# Nanobody substitutions against an Escherichia adhesin regulator

The target is an Escherichia protein of the adhesin biosynthesis transcription regulatory family.

Target sequence: MIKMSSPRYIEKELFWFVIDISNIRSEKVIYALHDHLVEGDTRMDVCDKYKVNPGYLSIKLKEFHRLHEKIKTFIHNNFDCQVDVKYVQDFNKY

Starting nanobody, numbered sequentially: EVQLQASGGGLVQAGGSLRLSCAASGRISPLNSFAWFRQAPGKEREFVTAINWFDGTTSYTDSVKGRFTISRDNAKNTVYLEMNSLKPEDTAVYYCATGRIYSALFLRLEEKYNYWGQGTQVTVSS

Co-folded model of the target and the binder:
Amino acid sequence: MIKMSSPRYIEKELFWFVIDISNIRSEKVIYALHDHLVEGDTRMDVCDKYKVNPGYLSIKLKEFHRLHEKIKTFIHNNFDCQVDVKYVQDFNKY
Amino acid sequence: EVQLQASGGGLVQAGGSLRLSCAASGRISPLNSFAWFRQAPGKEREFVTAINWFDGTTSYTDSVKGRFTISRDNAKNTVYLEMNSLKPEDTAVYYCATGRIYSALFLRLEEKYNYWGQGTQVTVSS
Repeated sequence: MIKMSSPRYIEKELFWFVIDISNIRSEKVIYALHDHLVEGDTRMDVCDKYKVNPGYLSIKLKEFHRLHEKIKTFIHNNFDCQVDVKYVQDFNKY
Repeated sequence: EVQLQASGGGLVQAGGSLRLSCAASGRISPLNSFAWFRQAPGKEREFVTAINWFDGTTSYTDSVKGRFTISRDNAKNTVYLEMNSLKPEDTAVYYCATGRIYSALFLRLEEKYNYWGQGTQVTVSS
């Protein structure tokens, strides 16, 4: 069950980037995560479609989101978004 | 273990065409993606193209865009490289490789690929 505090969808290239840096290896789990996070299918539907244990999917979904949050934190700390061009220039002085 | 057999190289005149094949065998269904790399004499091996096996998304190095096409045949466990409008600078040994890589950023990185074919020589005469 996914909280509605953020969009259900993840951009496809970001999804693959997170998978590539993860230890998630099962093809069935990767298909389920893709259809859930990229295509917006429900967790029940993807578990039924790919014959994935819901508890196991929940564990891997948590792993995926933890990595995703680390990426967002890294970007925030190192780029501080593109809206502040002055900040980026001052960062390069050091 | 996955084994890759690249074939289809040869000598061709500039402007000509070749089709390379990369057959995967063993247990050996494509792990996820395939790529072609090439190495010209005296140069480092470079990325040419890759196909994400999961969704068929392709990427190409700039110098081959519009001239080369990667494709796959799931029934034959084979990946192809159609090379058109060949130039002498395309002369190289072409290697196919496979690995569990999905993102466009990582598909270009040769160190991400676990299994490599022996290569096939392509020579383009002027």

All structures and outcomes here are computed predictions, and real binding may differ.

## The CDR3 loop

Q: The starting nanobody is the incumbent, or best design so far. Its Ser103 touches target Trp16 and Phe17 and hydrogen-bonds to Asp20, while its Phe106 rests on target Phe17, Asp20 and Ile21. How do arginine in place of Ser103 and tryptophan in place of Phe106 change affinity?

A: They probably lower it greatly. The mutant has no reliable pose. Either larger side chain could crowd the target helix.

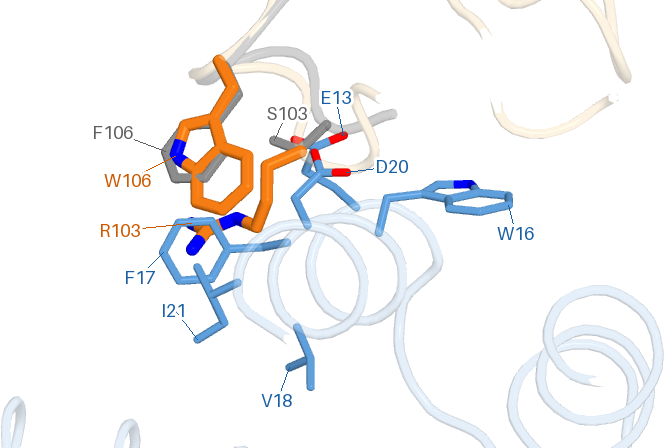
Arginine at 103 and tryptophan at 106, overlaid on the earlier pose near target Phe17 and Asp20, with old side chains gray, new ones orange and target residues blue. In every panel, a dashed line is a polar contact in that particular model; the text counts only contacts that most of the models share.

Q: I'm tempted to drop threonine in place of Phe106, the ring on target Phe17, Asp20 and Ile21. Would I miss a better binder?

A: No, predicted binding declines steeply. No convincing complex emerges, probably because small, polar threonine cannot cover this largely hydrophobic patch.

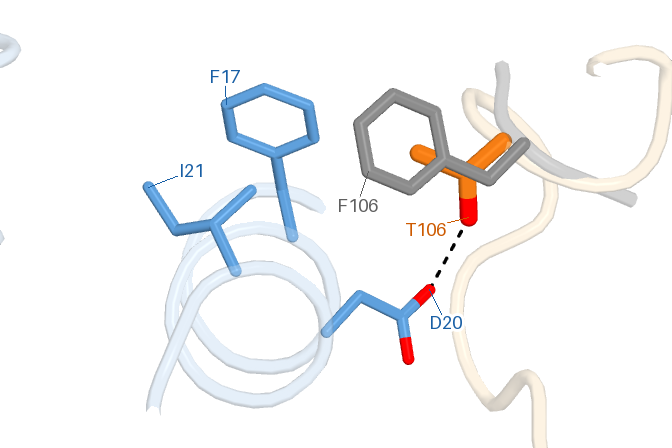
Threonine at 106 beside target Phe17, Asp20 and Ile21.

Q: Ala104 hydrogen-bonds through its backbone to target Glu13. Does histidine in place of Ala104 enhance affinity?

A: No, predicted affinity is comparable. Histidine also bonds to Glu13, but Ser103's side chain loses target Asp20 and Phe54 loses target His34, so there seems to be no net gain.

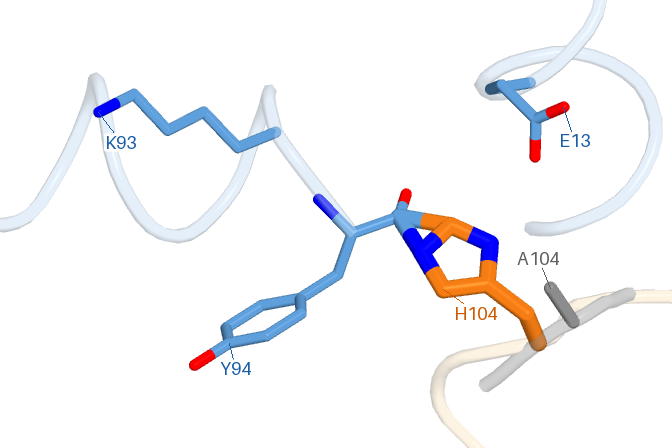
Histidine at 104 near target Glu13.

## CDR2 and CDR3 together

Q: Asn52 grazes target Trp16, and Asp55 forms a salt bridge with target Lys12. My budget covers only improvements. Do leucine in place of Asn52 and glutamate in place of Asp55 qualify?

A: They don't; predicted binding is flat. Leucine finds no lasting partner, and glutamate preserves the charge and salt bridge. Binder Lys112 pairs with target Asp20 as Ser103's side chain lets go, perhaps an even trade.

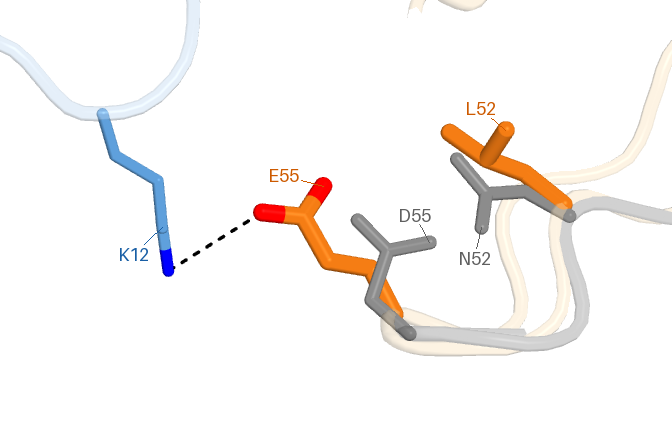
Leucine at 52 and glutamate at 55, with target Lys12.

Q: Phe54 lies against target Trp16, Tyr31 and His34, and Phe106 against target Phe17, Asp20 and Ile21. I need to at least match the incumbent. Do isoleucine in place of Phe54 and tyrosine in place of Phe106 clear that bar?

A: No, they are predicted to fall far short. The mutant cannot be placed with confidence. Losing a flat ring or burying a hydroxyl could each be responsible.

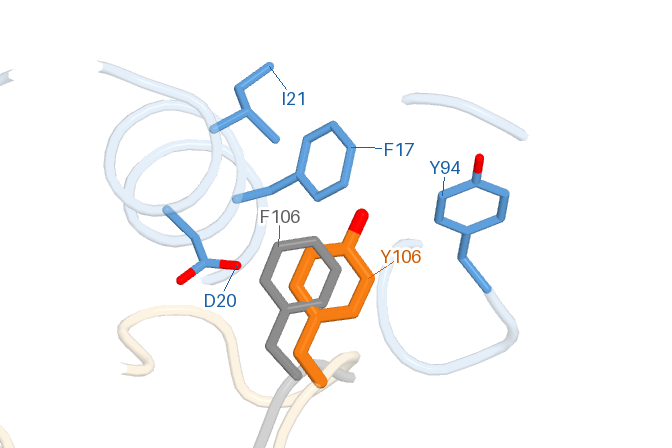
Tyrosine at 106 beside target Phe17, Asp20 and Ile21.

Q: Tyr102 packs against target Trp16, Ile19 and Asp20, its backbone bonding to Asp20. Does aspartate in place of Tyr102, with isoleucine again in place of Phe54, weaken binding?

A: Yes, predicted binding is much weaker. No dependable pose remains. Aspartate would put negative charge beside Asp20 and strip hydrophobic cover, though isoleucine may contribute.

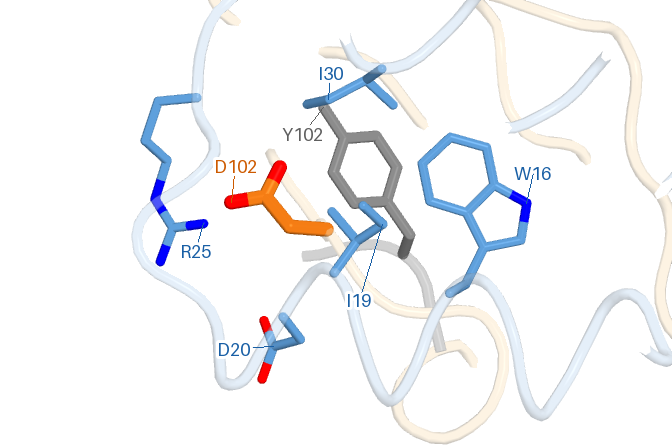
Aspartate at 102 among target Trp16, Ile19 and Asp20.

Q: How does glutamine in place of Phe54, the ring against target Trp16, Tyr31 and His34, change affinity?

A: It probably leaves it about unchanged. Glutamine still touches Trp16 and hydrogen-bonds to Tyr31. The pose shifts, bringing Tyr102 onto target Ile30 while costing two CDR3 hydrogen bonds. A ring at 54 appears dispensable here.

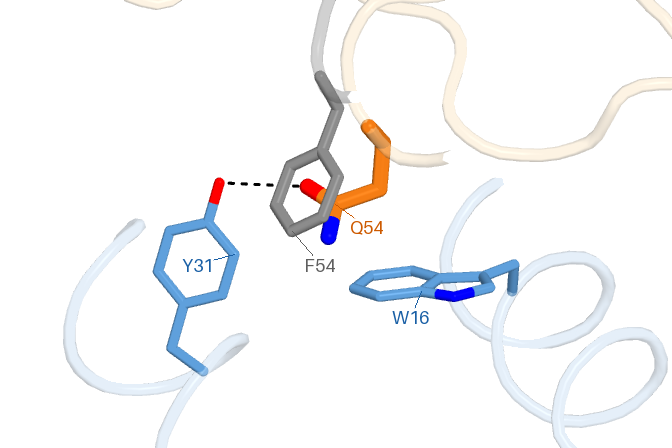
Glutamine at 54 with target Trp16 and Tyr31.

Q: Phe54 touches target Trp16, Tyr31 and His34, and Ser103 touches target Trp16, Phe17 and Asp20. If I drop tyrosine in place of Phe54 with histidine in place of Ser103, do I miss a better binder?

A: Yes, this mutant is predicted to bind better and becomes the incumbent. Tyr54 meets target Lys12 and Trp16. His103 spans target Glu13, Trp16 and Phe17 and keeps the backbone bond to Asp20, which also pairs with binder Lys112. Broader packing may explain the gain, but this mutant cannot divide the credit.

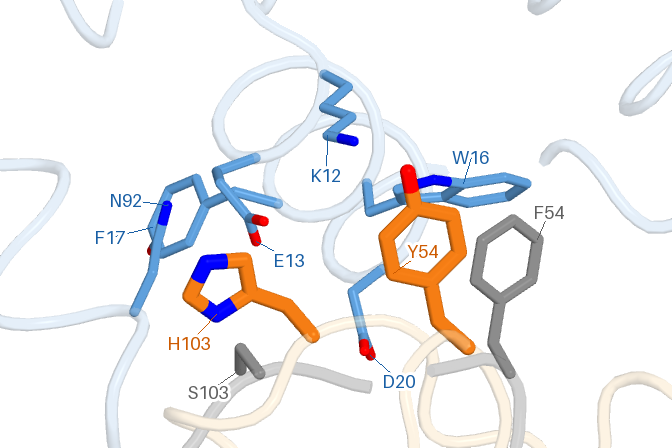
Tyrosine at 54 and histidine at 103 with target Lys12, Glu13, Trp16 and Phe17.

Q: Tyr54 rests on target Lys12 and Trp16, while Leu107 has no steady contact. Do glutamine in place of Tyr54 and glutamine in place of Leu107 enhance affinity?

A: No, predicted affinity is diminished. Gln54 only brushes target Tyr31, Gln107 stays unengaged, and binder Trp53 leaves target Trp16. Lost packing is plausible, but glutamine was tolerated at 54 earlier, so the changed context or position 107 may matter.

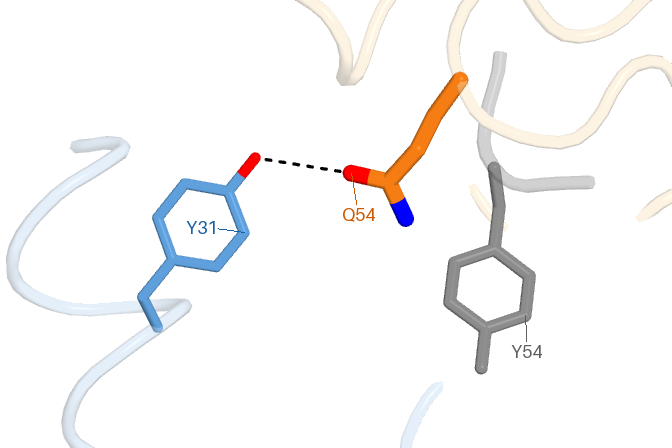
Glutamine at 54 near target Tyr31.

## Position 102 and the surrounding contacts

Q: Tyr102 now covers target Trp16, Ile19, Asp20 and Ile30, and Phe106 covers target Phe17, Asp20 and Ile21. With budget only for gains, do serine in place of Tyr102 and tryptophan in place of Phe106 qualify?

A: They don't; predicted binding drops sharply. The pose becomes uncertain. Serine probably leaves a hydrophobic hollow unfilled, and tryptophan may be too bulky.

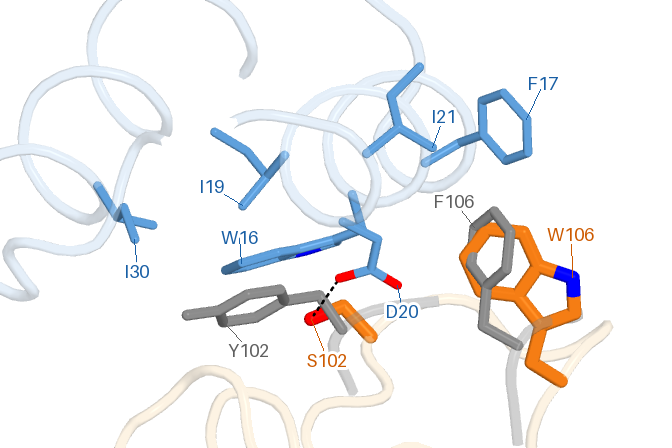
Serine at 102 and tryptophan at 106 near target Trp16, Phe17, Ile19 and Ile21.

Q: Beside that same Tyr102, His103 touches target Glu13, Trp16 and Phe17. Do leucine in place of Tyr102 and tyrosine in place of His103 at least match the incumbent?

A: No, they fall short in the prediction. Both backbone bonds to target Asp20 survive, but Leu102 packs only against Trp16, and Tyr103 against Phe17 and Asp20. Binder Arg100 also loses a salt bridge to target Glu27 and nears the like-charged Arg25. Thinner packing and repulsion could both count.

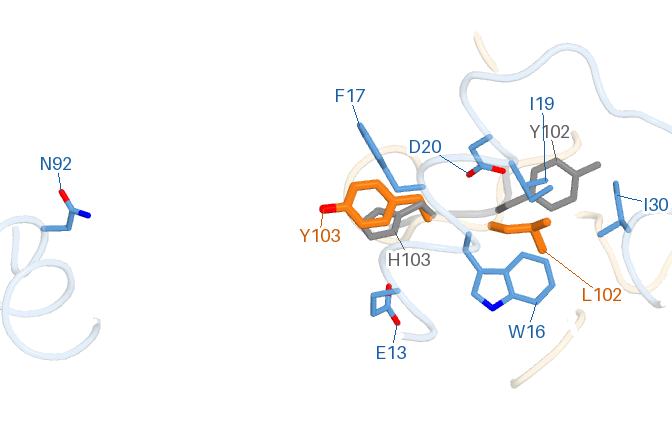
Leucine at 102 and tyrosine at 103 near target Trp16, Phe17 and Asp20.

Q: Asp55 no longer has a steady partner, and Tyr102 sits on target Trp16, Ile19, Asp20 and Ile30. Do serine in place of Asp55 and phenylalanine in place of Tyr102 weaken binding?

A: No, predicted binding is far stronger, and both substitutions enter the incumbent. Phe102 keeps tyrosine's contacts, and Ser55 reaches target Trp16. Binder Leu31, Tyr54 and Arg27 gain target Ile30, Tyr31 and Glu27, respectively. Shedding a hydroxyl among hydrophobic residues may help, as may removing an unpaired charge.

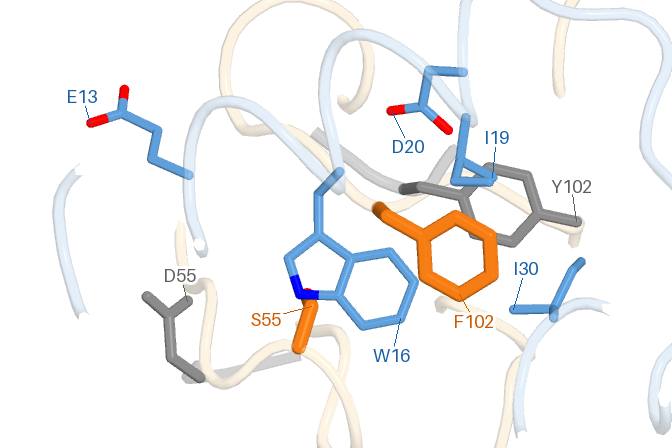
Serine at 55 and phenylalanine at 102 with target Trp16, Ile19 and Ile30.

Q: In CDR1, Leu31 lies on target Glu27, Ile30 and Tyr31, while Phe102 also reaches Ile30. How do threonine in place of Leu31 and glycine in place of Phe102 change affinity?

A: They probably lower it greatly. No trustworthy pose is found. Both remove hydrophobic bulk around Ile30, and glycine may also loosen CDR3.

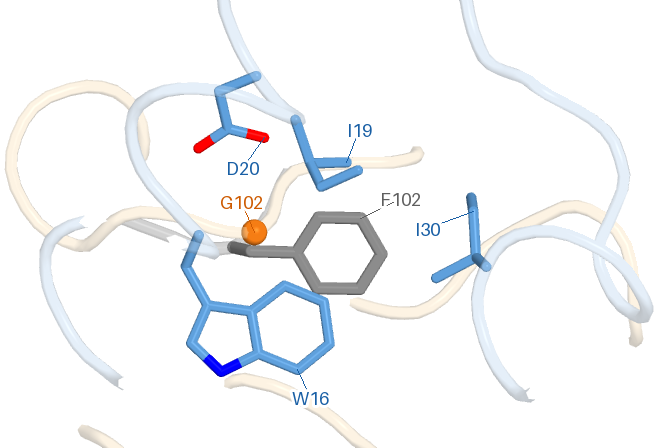
Glycine at 102, overlaid on the earlier pose near target Trp16, Ile19 and Ile30.

Q: Arg100 hydrogen-bonds to the backbone of target Arg25, and Phe102 covers target Trp16, Ile19, Asp20 and Ile30. Would dropping phenylalanine in place of Arg100 with leucine in place of Phe102 cost me a better binder?

A: No, predicted binding declines heavily. Phe100 packs against target Ile19, Arg25 and Ile30, but the hydrogen bond goes and Leu102 misses Ile30. Tyr54 and Ser55 each lose a contact too. Moving the ring apparently does not compensate.

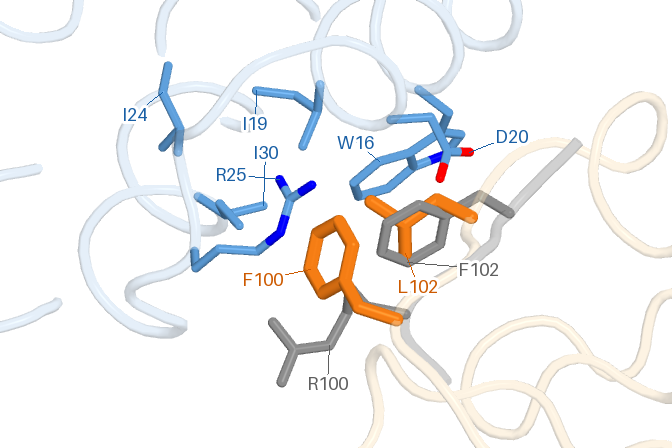
Phenylalanine at 100 and leucine at 102 near target Ile19, Arg25 and Ile30.

Q: His103 now hydrogen-bonds to target Glu13 and packs against Glu13 and Phe17. Does serine in place of His103 enhance affinity?

A: No, predicted affinity is diminished. Serine keeps Phe17 and regains its side-chain bond to target Asp20, but loses Glu13. This lone reversal supports histidine, probably for its longer reach.

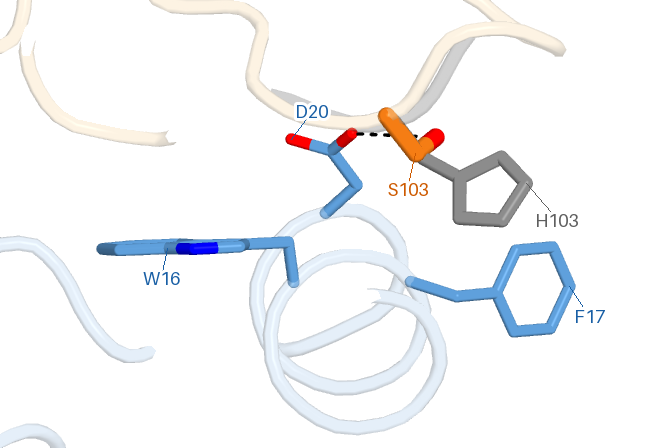
Serine at 103 with target Trp16, Phe17 and Asp20.

## Across the three loops

Q: Pro30 in CDR1 only skims target Glu27 and Tyr31. If I can afford only improvements, does alanine in place of Pro30 qualify?

A: It doesn't; predicted binding falls steeply. The pose is no longer reliable. Such light contacts don't explain this, but proline's rigidity may hold neighboring Leu31 in position.

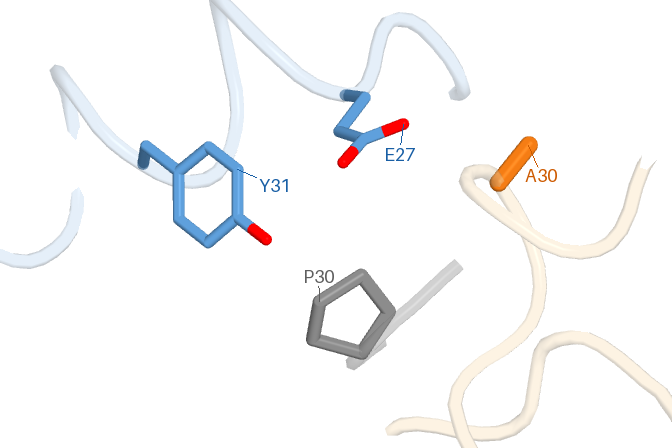
Alanine at 30, overlaid on the earlier pose near target Glu27 and Tyr31.

Q: Tyr54 touches target Trp16 and Tyr31, and Phe102 touches target Trp16, Ile19, Asp20 and Ile30. Do arginine in place of Tyr54 and tyrosine in place of Phe102 at least equal the incumbent?

A: No, they are expected to fall far short. Arg54 keeps only Trp16. Tyr102 retains its contacts, but Leu31 leaves target Ile30 and Ser55 leaves Trp16. Either the added charge or the restored hydroxyl could disturb the fit.

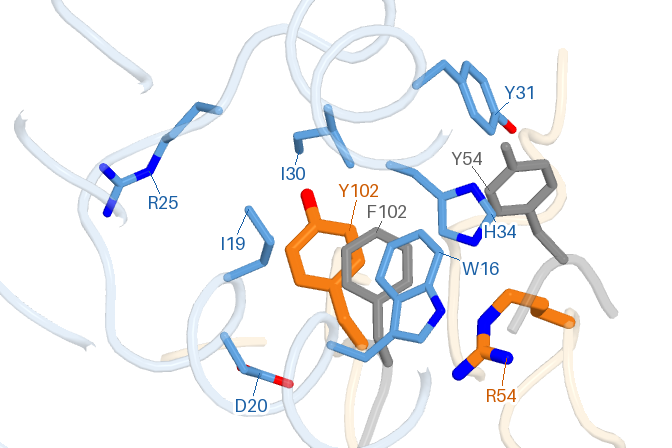
Arginine at 54 and tyrosine at 102 near target Trp16, Ile30 and Tyr31.

Q: Ser29 hydrogen-bonds to target Glu27. Does glycine in place of Ser29 weaken binding?

A: No, predicted binding is essentially unchanged. Glycine hardly reaches Glu27, and binder Arg27 loses its salt bridge there. These polar links may be worth little because water competes for them.

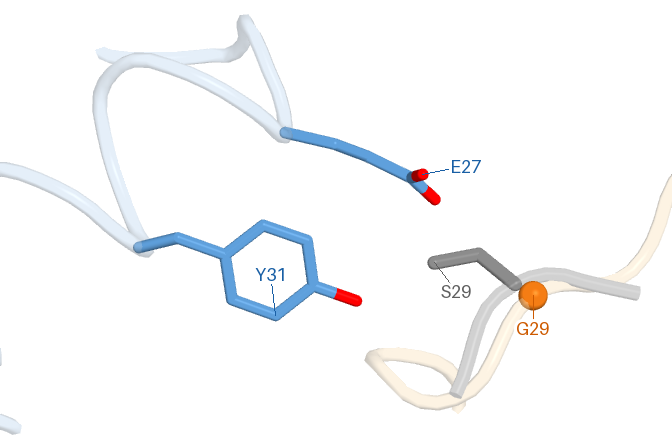
Glycine at 29 near target Glu27 and Tyr31.

Q: Thr57 in CDR2 has no lasting target contact. How does serine in place of Thr57 change affinity?

A: It probably raises it, and this mutant becomes the incumbent. Serine makes no steady contact either, so the interface offers no explanation.

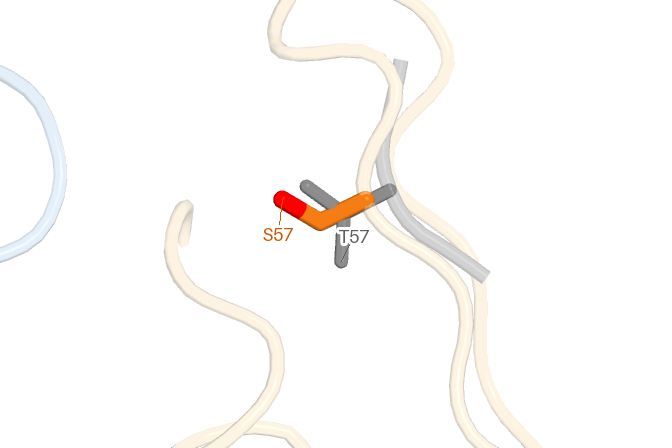
Serine at 57, with no target residue close enough to be drawn.

## What the target wants

The best design carries Tyr54, Ser55, Ser57, Phe102 and His103. It has a confidently modelled interface and is predicted to bind far better than the start.

Final sequence: EVQLQASGGGLVQAGGSLRLSCAASGRISPLNSFAWFRQAPGKEREFVTAINWYSGSTSYTDSVKGRFTISRDNAKNTVYLEMNSLKPEDTAVYYCATGRIFHALFLRLEEKYNYWGQGTQVTVSS

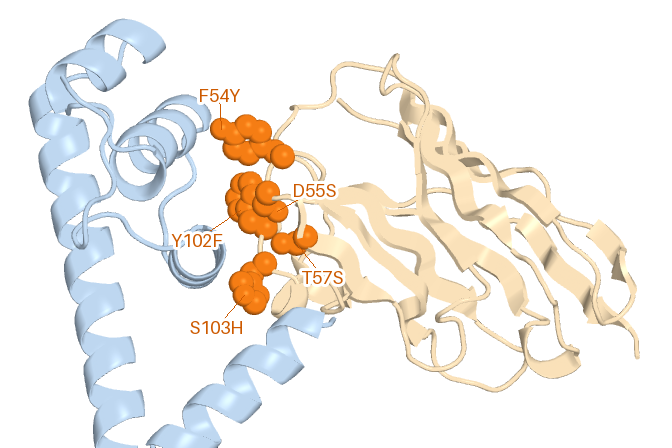
The final complex, with target pale blue, binder pale orange and changed side chains as orange spheres.

The predictions favor a CDR3 that covers the target helix around Trp16, Phe17 and Asp20. Phenylalanine at 102 spans target Trp16, Ile19 and Ile30, while Leu105 and Phe106 cover target Phe17. Histidine at 103 supplies a polar ring for target Glu13, and the backbones of 102 and 103 bond to target Asp20.

Around this core, they favor Tyr54 and a small, neutral Ser55 against target Trp16, Leu31 against target Ile30 and Tyr31, and Arg100 near target Glu27, though none is established by a lone substitution. Pro30 and Ser57 are favored despite little or no contact, while positions 29 and 104 tolerate the changes tried.

The predictions argue against replacing Pro30 or Phe106, and against small, charged or aliphatic side chains at 102, although most of that evidence comes from paired substitutions.